# A nanobody against a Bacteroidota DNA primase

The target is DNA primase from Bacteroidota, possibly a single domain of it: MKRIIIDHSKVTDEILNIIMEDYPDGYTDRDVLKFKNHKGELIEALEIKLGEDIYLVKVGTKLDKAIDNFVEENEDEDNEPADDLEVDEDLLKGEDSDDDED

Our starting nanobody, numbered sequentially along the chain, is: QVQLQESGGGLVAAGGSLRLSCAASGNIDSIYNIGWYRQAPGKERELVASITTRGSIDYADSVKGRFTISRDNAKNTVYLAMASLKPEDTAVYYCAALGYGYEEVDLDRPEDYDYWGQGTQVTVSS

Predicted complex (target, then binder):
Amino acid sequence: MKRIIIDHSKVTDEILNIIMEDYPDGYTDRDVLKFKNHKGELIEALEIKLGEDIYLVKVGTKLDKAIDNFVEENEDEDNEPADDLEVDEDLLKGEDSDDDED
Amino acid sequence: QVQLQESGGGLVAAGGSLRLSCAASGNIDSIYNIGWYRQAPGKERELVASITTRGSIDYADSVKGRFTISRDNAKNTVYLAMASLKPEDTAVYYCAALGYGYEEVDLDRPEDYDYWGQGTQVTVSS
């Protein structure tokens, strides 16, 4: 049994599916592990069990966006044509390109 | 730094029961997993049971149904309740703790654990 700490960039669709199964209404602060790494940095993560292994998935706005996109993509593909994917993609790009950083 | 102190070992007749305690102190918020390992004379140290901060539990096959691991977060103490003890359970029992420092660890490998207690002897007489 391995325990692996990952951030949003390593989250797969398989992990997102398990997040949706484990937290169908979304996760809350009570679900989040809070700890310090060797560098003294505060890390916040969700514990996800995938097969025999445990993943600690770092939480944050990027994970939240990945979850939201995954939810929208599955709902839209079930009910709507491919054109909606383009609309969703445009909306996502607008949100992701936040000019606030500039 | 984390310090681990085992207690509750001793001599017990076969079929008897014993409860081990592992009290953790120091930087306990840095601990993800606490496990019990044992080492019999002439054998390698082996996992007995472990429990994560979220309460996920793992047992060695040889102790399933006889041993129970539990955690008291208020006392920062992990317990190993041992029932139906056999002479084969005779060993030094070690408490070990694993933190969050490494991104990938194996919870079943003693080499991946950061902190160890001094051990407590359990002797089961026939």

Every structure and outcome here is computed, and none has been checked by experiment.

## CDR1 and the CDR3 strand

We begin with D to F at position 29 and Y to F at position 32, and predicted binding is sharply reduced. The binder's D29 has no steady partner, but its Y32 lies against target R3 and L56 and hydrogen-bonds to target E47. Phenylalanine lacks the hydroxyl for that bond. This may matter, but the mutant has no reliable pose, and we cannot separate the swaps.

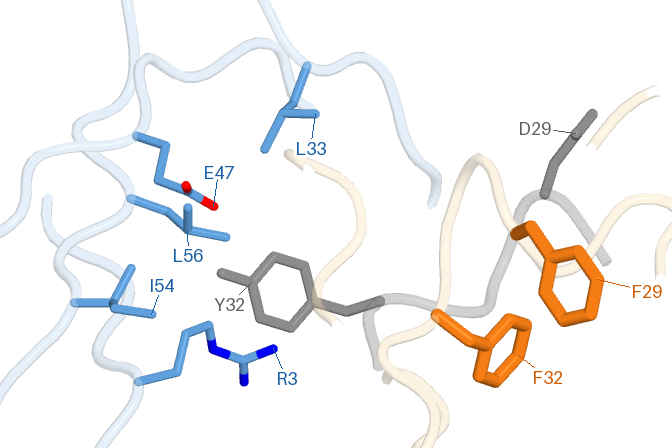
Y to F at 32 and D to F at 29, overlaid on the earlier pose, with old side chains gray, new ones orange and target R3, E47 and L56 blue. These views use one predicted model apiece and draw its polar contacts as dashes; the description keeps to bonds found in a majority of the models.

Y to R at position 32, with E to K at position 103, is also expected to hurt badly. The binder's E103 pairs backbone to backbone with target I5, while the mutant cannot be placed with confidence. Both swaps add positive charge, which might be unwelcome near target R3.

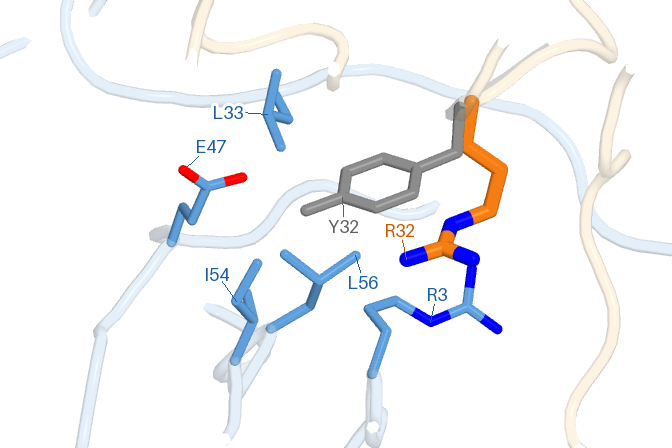
Y to R at 32, overlaid on the earlier pose, with target R3, E47 and L56.

With Y to L at position 32 and Y to F at position 102, predicted binding is again greatly reduced. The binder's Y102 bonds to target R3 through its backbone, which phenylalanine could also do. That casts suspicion on the lost ring and hydroxyl at 32, although no dependable pose is available to confirm it.

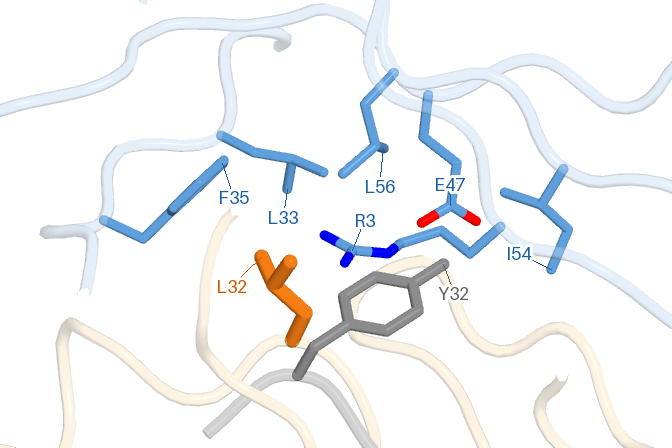
Y to L at 32, with target R3, F35, E47 and L56.

Next come D to E at position 29 and G to F at position 99, leaving predicted binding essentially unchanged. Position 29 still has no steady partner. The backbone bond from binder G99 to target R3 gives way to a glancing touch, but binder Y100 now bonds to R3, and binder Y102 meets target H38. These gains may offset the loss. The starting design remains our baseline.

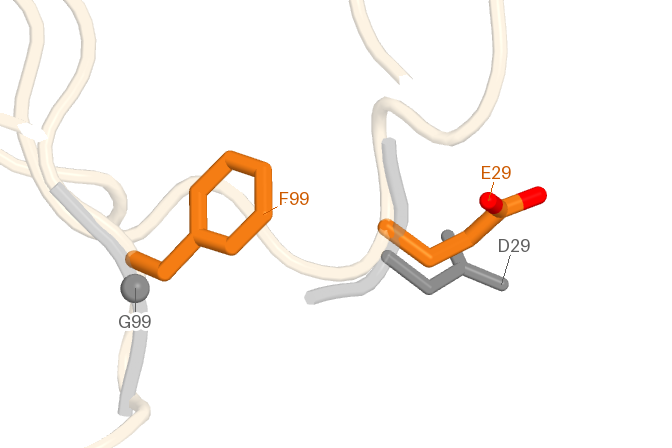
G to F at 99 and D to E at 29, with no target residue near enough to draw.

Swapping Y to W at position 102 and D to L at position 108 is expected to hurt. In the baseline, the binder's D108 hydrogen-bonds to the backbone of target M1, a job leucine's side chain cannot do. Tryptophan also adds bulk near target R3. With the mutant's pose uncertain, either explanation is tentative.

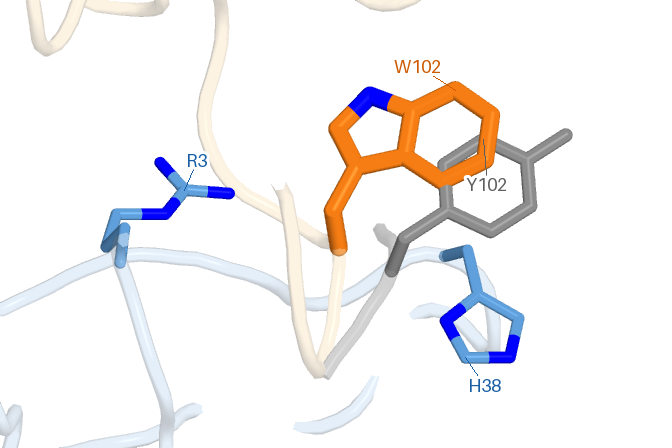
Y to W at 102, with target R3 and H38.

Now take I to T at position 34 and E to D at position 103. Predicted binding is improved. Binder position 34 has no steady target contact before or after, and D103 keeps the backbone pairing with target I5 while carrying the same charge on a shorter side chain. The contacts do not explain the gain. Both swaps enter the baseline.

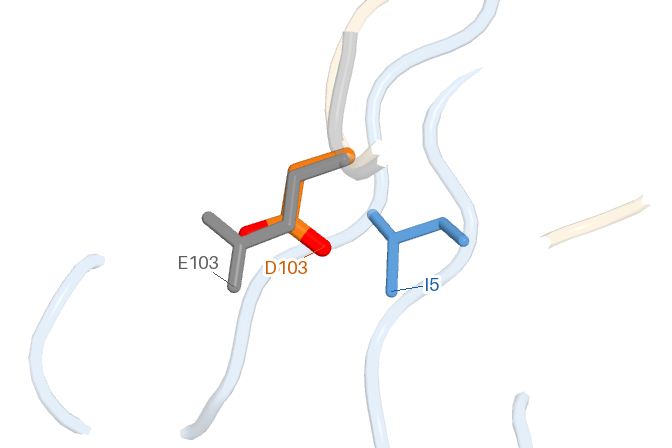
E to D at 103, with target I5.

## CDR2 and its neighbors

S to I at position 56, together with Y to A at position 102, is expected to help. Where the binder's serine only grazes target E47, isoleucine nestles against E47, K49 and I54. A branched hydrocarbon plausibly suits the target's isoleucine and the nonpolar stems of those charged residues.

Binder A102 keeps the backbone bond to target R3, so that bond needs no ring. Elsewhere, binder Y32 settles against target E47 and binder R54 against target D31, while binder L107 loses its packing with R3. We carry both swaps forward without knowing how they share the credit.

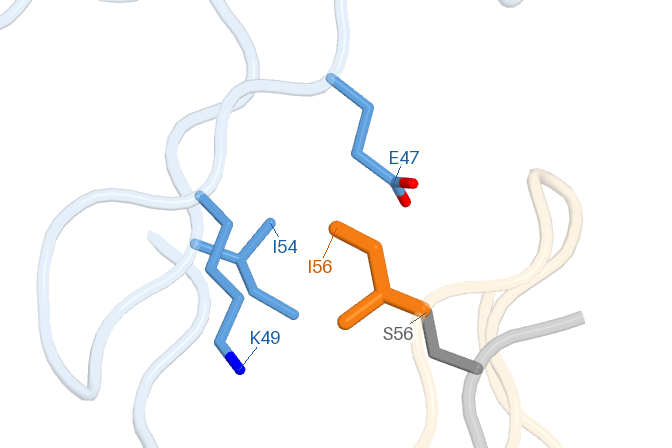
S to I at 56, with target E47, K49 and I54.

For T to L at position 52 and D to N at position 108, predicted binding is reduced. The binder's T52 hydrogen-bonds to target E47, and leucine trades that for contact with target I54, while binder I56 loses its hold on K49 and I54. Binder N108 merely brushes target M1, where aspartate makes a hydrogen bond. Either lost bond could contribute.

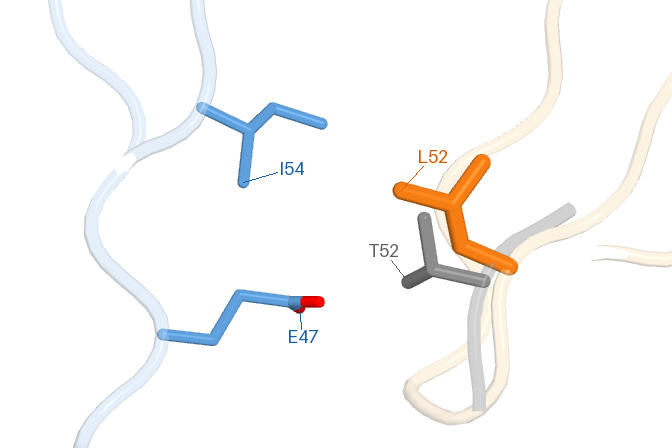
T to L at 52, with target E47 and I54.

What about T to R at position 52, with A to V at position 102? Predicted binding stays about the same. Binder R52 forms a salt bridge with target E47 and touches I54, and binder V102 keeps the backbone bond to R3. CDR3 gains packing against target I5 and K2, but binder I56 loses its contacts with E47, K49 and I54. It looks like an even trade, and we keep the baseline.

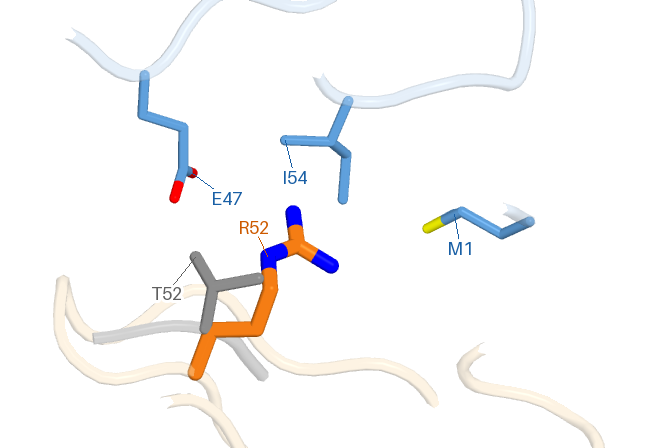
T to R at 52, with target M1, E47 and I54.

## The loops along the target's strands

N to E at position 33 and D to E at position 103 are together expected to hurt. Binder position 33 has no steady partner in either form, and E103 still pairs with the backbone of target I5, so the contacts offer no explanation. This mutant undoes an earlier swap, hinting that aspartate is preferable at 103, but both comparisons include a second change.

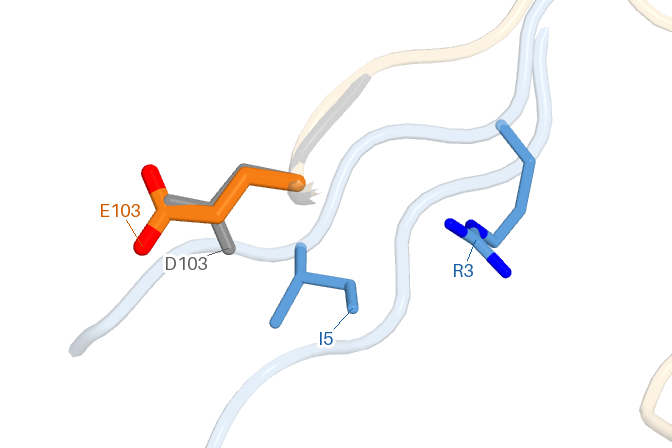
D to E at 103, with target R3 and I5.

When we swap Y to D at position 32 and Y to I at position 100, predicted binding is greatly reduced. Binder D32 gains a salt bridge to target R3 and touches F35, but gives up L33 and E47. The binder's Y100 rests against target F35 and L56, whereas isoleucine reaches F35 and I5. Binder G99 also loses its bond to R3. New contacts, including a backbone bond from binder D29 to target K36, apparently cannot make up for these losses.

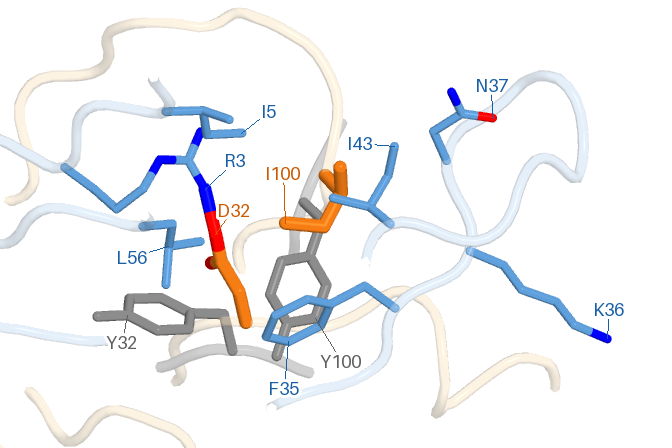
Y to I at 100 and Y to D at 32, with target R3, I5, F35 and L56.

The mutant with T to G at position 53 and Y to K at position 100 shows much reduced predicted binding. Glycine removes the binder's contact from T53 to target L33. Binder K100 keeps F35 and bonds to R3 through its backbone, but misses L56. Binder Y32 loses L56 too, and binder R54 loses L33. Although binder D103 gains hydrogen bonds to target R3 and H38, the hydrophobic patch is less well covered, which probably matters more.

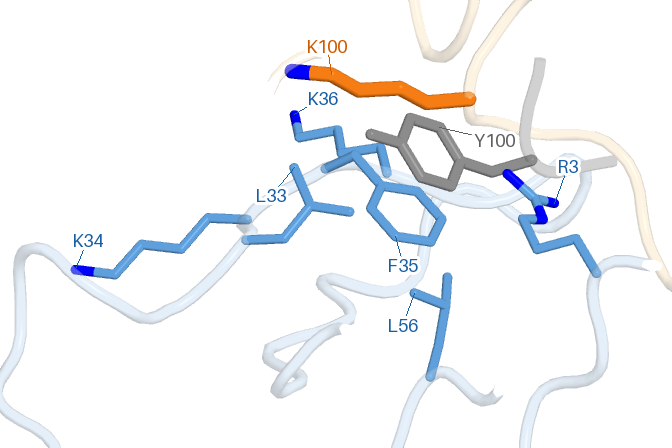
Y to K at 100, with target R3, L33, F35 and L56.

We turn to R to H at position 54 and D to I at position 108, a pair expected to hurt severely. The binder's R54 hydrogen-bonds to the backbone of target R30, forms a salt bridge with D31 and lies along L33 and E47. Shorter, mostly neutral histidine is unlikely to do all that, and isoleucine cannot replace aspartate's bond to target M1. No trustworthy pose emerges, so these are inferences from the baseline.

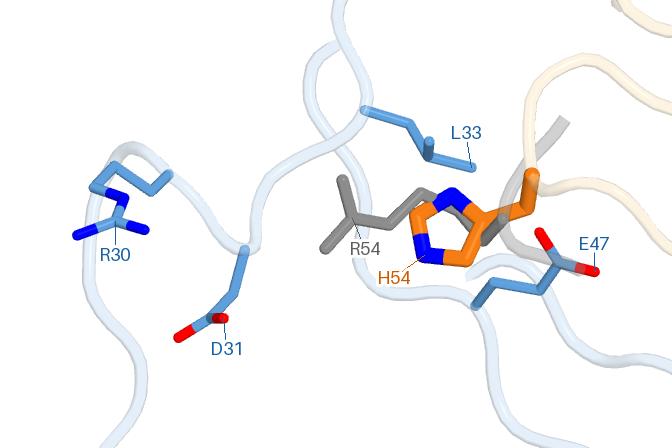
R to H at 54, with target R30, D31, L33 and E47.

Y to R at position 32 returns, now with D to N at position 108, and predicted binding is heavily reduced. Arginine could in principle pair with target E47, but it would sit near the like-charged target R3 and offer no aromatic ring to L33 and L56. The binder's bond to target M1 is also at risk. The mutant's placement is too uncertain to tell us more.

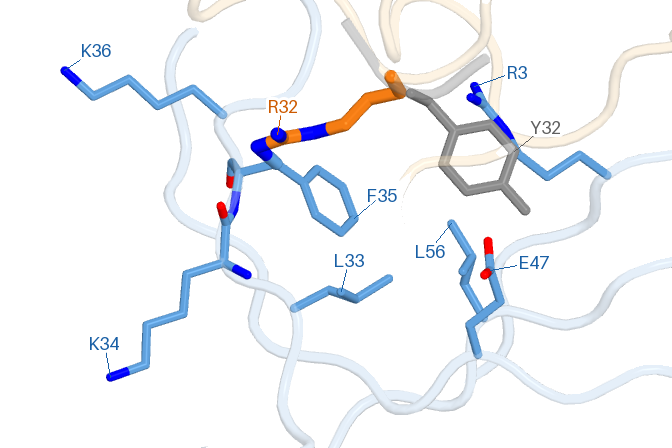
Y to R at 32, with target R3, L33, E47 and L56.

Consider Y to S at position 32 with G to R at position 55. These swaps are expected to hurt a great deal. Binder position 55 makes no steady contact either way. Binder S32 hydrogen-bonds to target R3, but loses the bond to E47 and all of tyrosine's packing. A hydroxyl seems insufficient without the ring that positions it, even though binder T52 and E104 gain some packing.

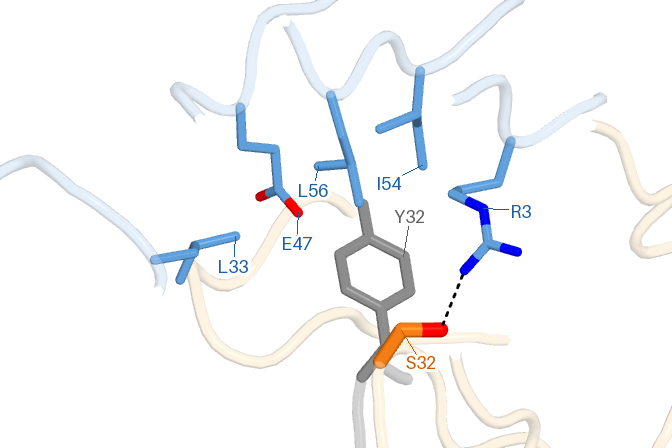
Y to S at 32, with target R3, L33, E47 and L56.

Predicted binding is strongly reduced by G to R at position 99 with Y to T at position 100. Binder R99 only skims target R3, without glycine's backbone bond, and binder T100 touches target F35 but not L56. Binder L107 regains its packing with R3. Since the earlier phenylalanine mutant tolerates losing the bond at 99, the smaller side chain at 100 is a reasonable suspect, though arginine's charge may also count.

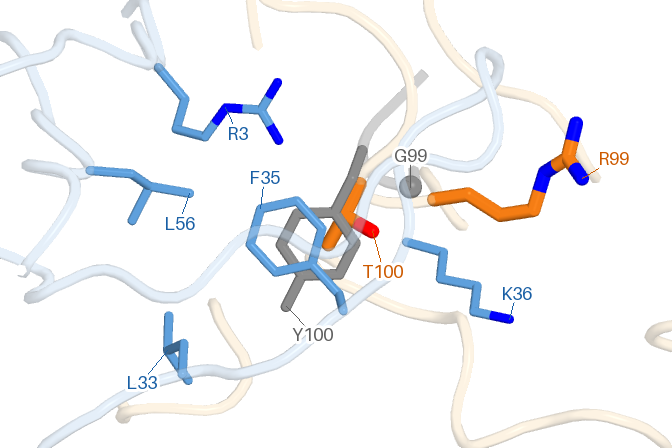
Y to T at 100 and G to R at 99, with target R3, F35 and L56.

Y to N at position 100, paired with D to T at position 106, is expected to hurt substantially. Small, polar asparagine seems a poor match for target F35 and L56, and threonine removes a negative charge from where binder D106 touches target K2. The mutant gives no convincing pose in which to check either idea.

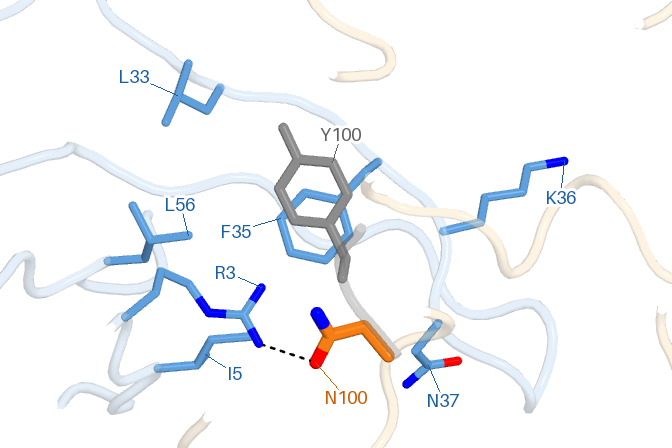
Y to N at 100, with target R3, F35 and L56.

With Y to K at position 32 and Y to W at position 100, predicted binding is steeply reduced. Tryptophan keeps an aromatic surface available for target F35 and L56, but lysine removes the ring that spans target R3, L33, E47 and L56. The pose is unresolved, and because every mutant altering binder Y32 fares poorly, we cannot judge tryptophan on its own.

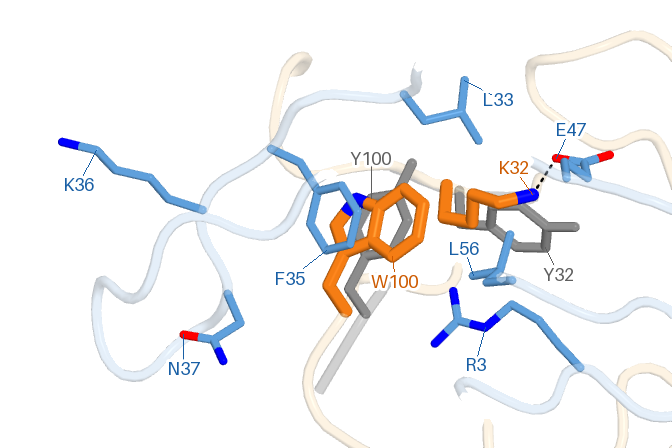
Y to W at 100 and Y to K at 32, with target R3, F35, E47 and L56.

Combining G to R at position 99 with Y to A at position 100 is expected to hurt markedly. Binder R99 loses the bond to target R3 and just grazes H38, while binder L107 again picks up R3. Binder A100 touches target F35 but not L56. Like the threonine mutant, this suggests that reaching F35 alone is not enough.

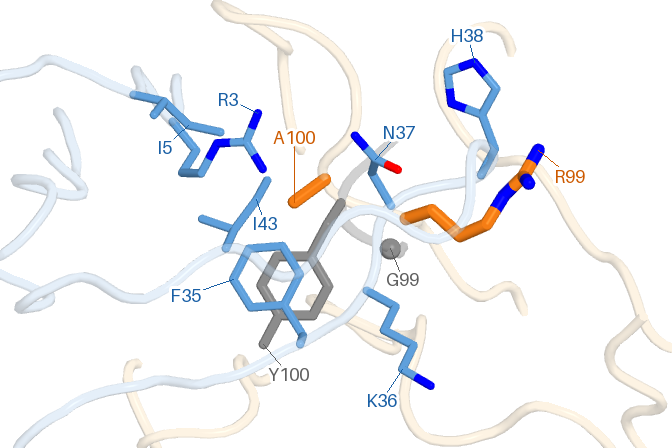
Y to A at 100 and G to R at 99, with target R3, F35 and H38.

## The whole interface

The best design carries I to T at position 34, S to I at position 56, Y to A at position 102 and E to D at position 103. Its predicted binding is greatly improved over the start, though confidence in the modelled interface is only moderate.

Its sequence is: QVQLQESGGGLVAAGGSLRLSCAASGNIDSIYNTGWYRQAPGKERELVASITTRGIIDYADSVKGRFTISRDNAKNTVYLAMASLKPEDTAVYYCAALGYGADEVDLDRPEDYDYWGQGTQVTVSS

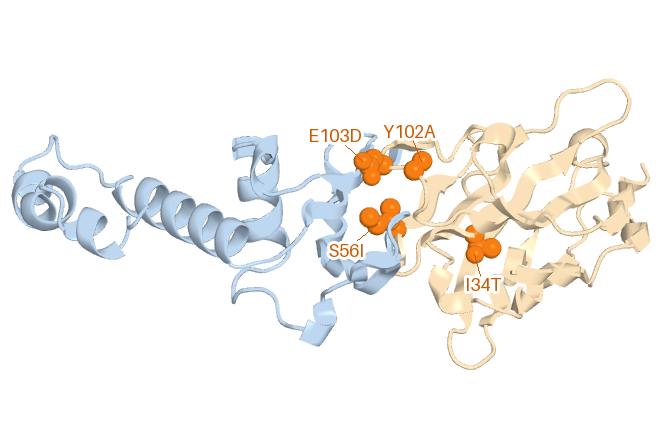
The final complex, with the target pale blue, the binder pale orange and side chains that differ from the start as orange spheres.

So what does this target want? Remembering that the swaps come in pairs, the predictions favor tyrosines at binder positions 32 and 100. Y32 combines a ring against target R3, L33 and L56 with a hydrogen bond to E47, and Y100 bridges F35 and L56. Every mutant replacing either has much reduced predicted binding.

In CDR2, they favor a side chain at 52 that can bond to target E47, threonine at 53 against L33, arginine at 54 for R30 and D31, and isoleucine at 56 against E47, K49 and I54.

In CDR3, they favor preserving the backbone pairing of binder D103, V105 and L107 with target I5, R3 and M1. Position 102 can be small, since its backbone makes the bond. Acidic side chains suit binder positions 104 and 106, beside target K2, and position 108, which bonds to the backbone of M1.

The predictions argue against giving up either tyrosine, R54 or D108, and against trading broad hydrophobic packing for an isolated salt bridge or hydrogen bond.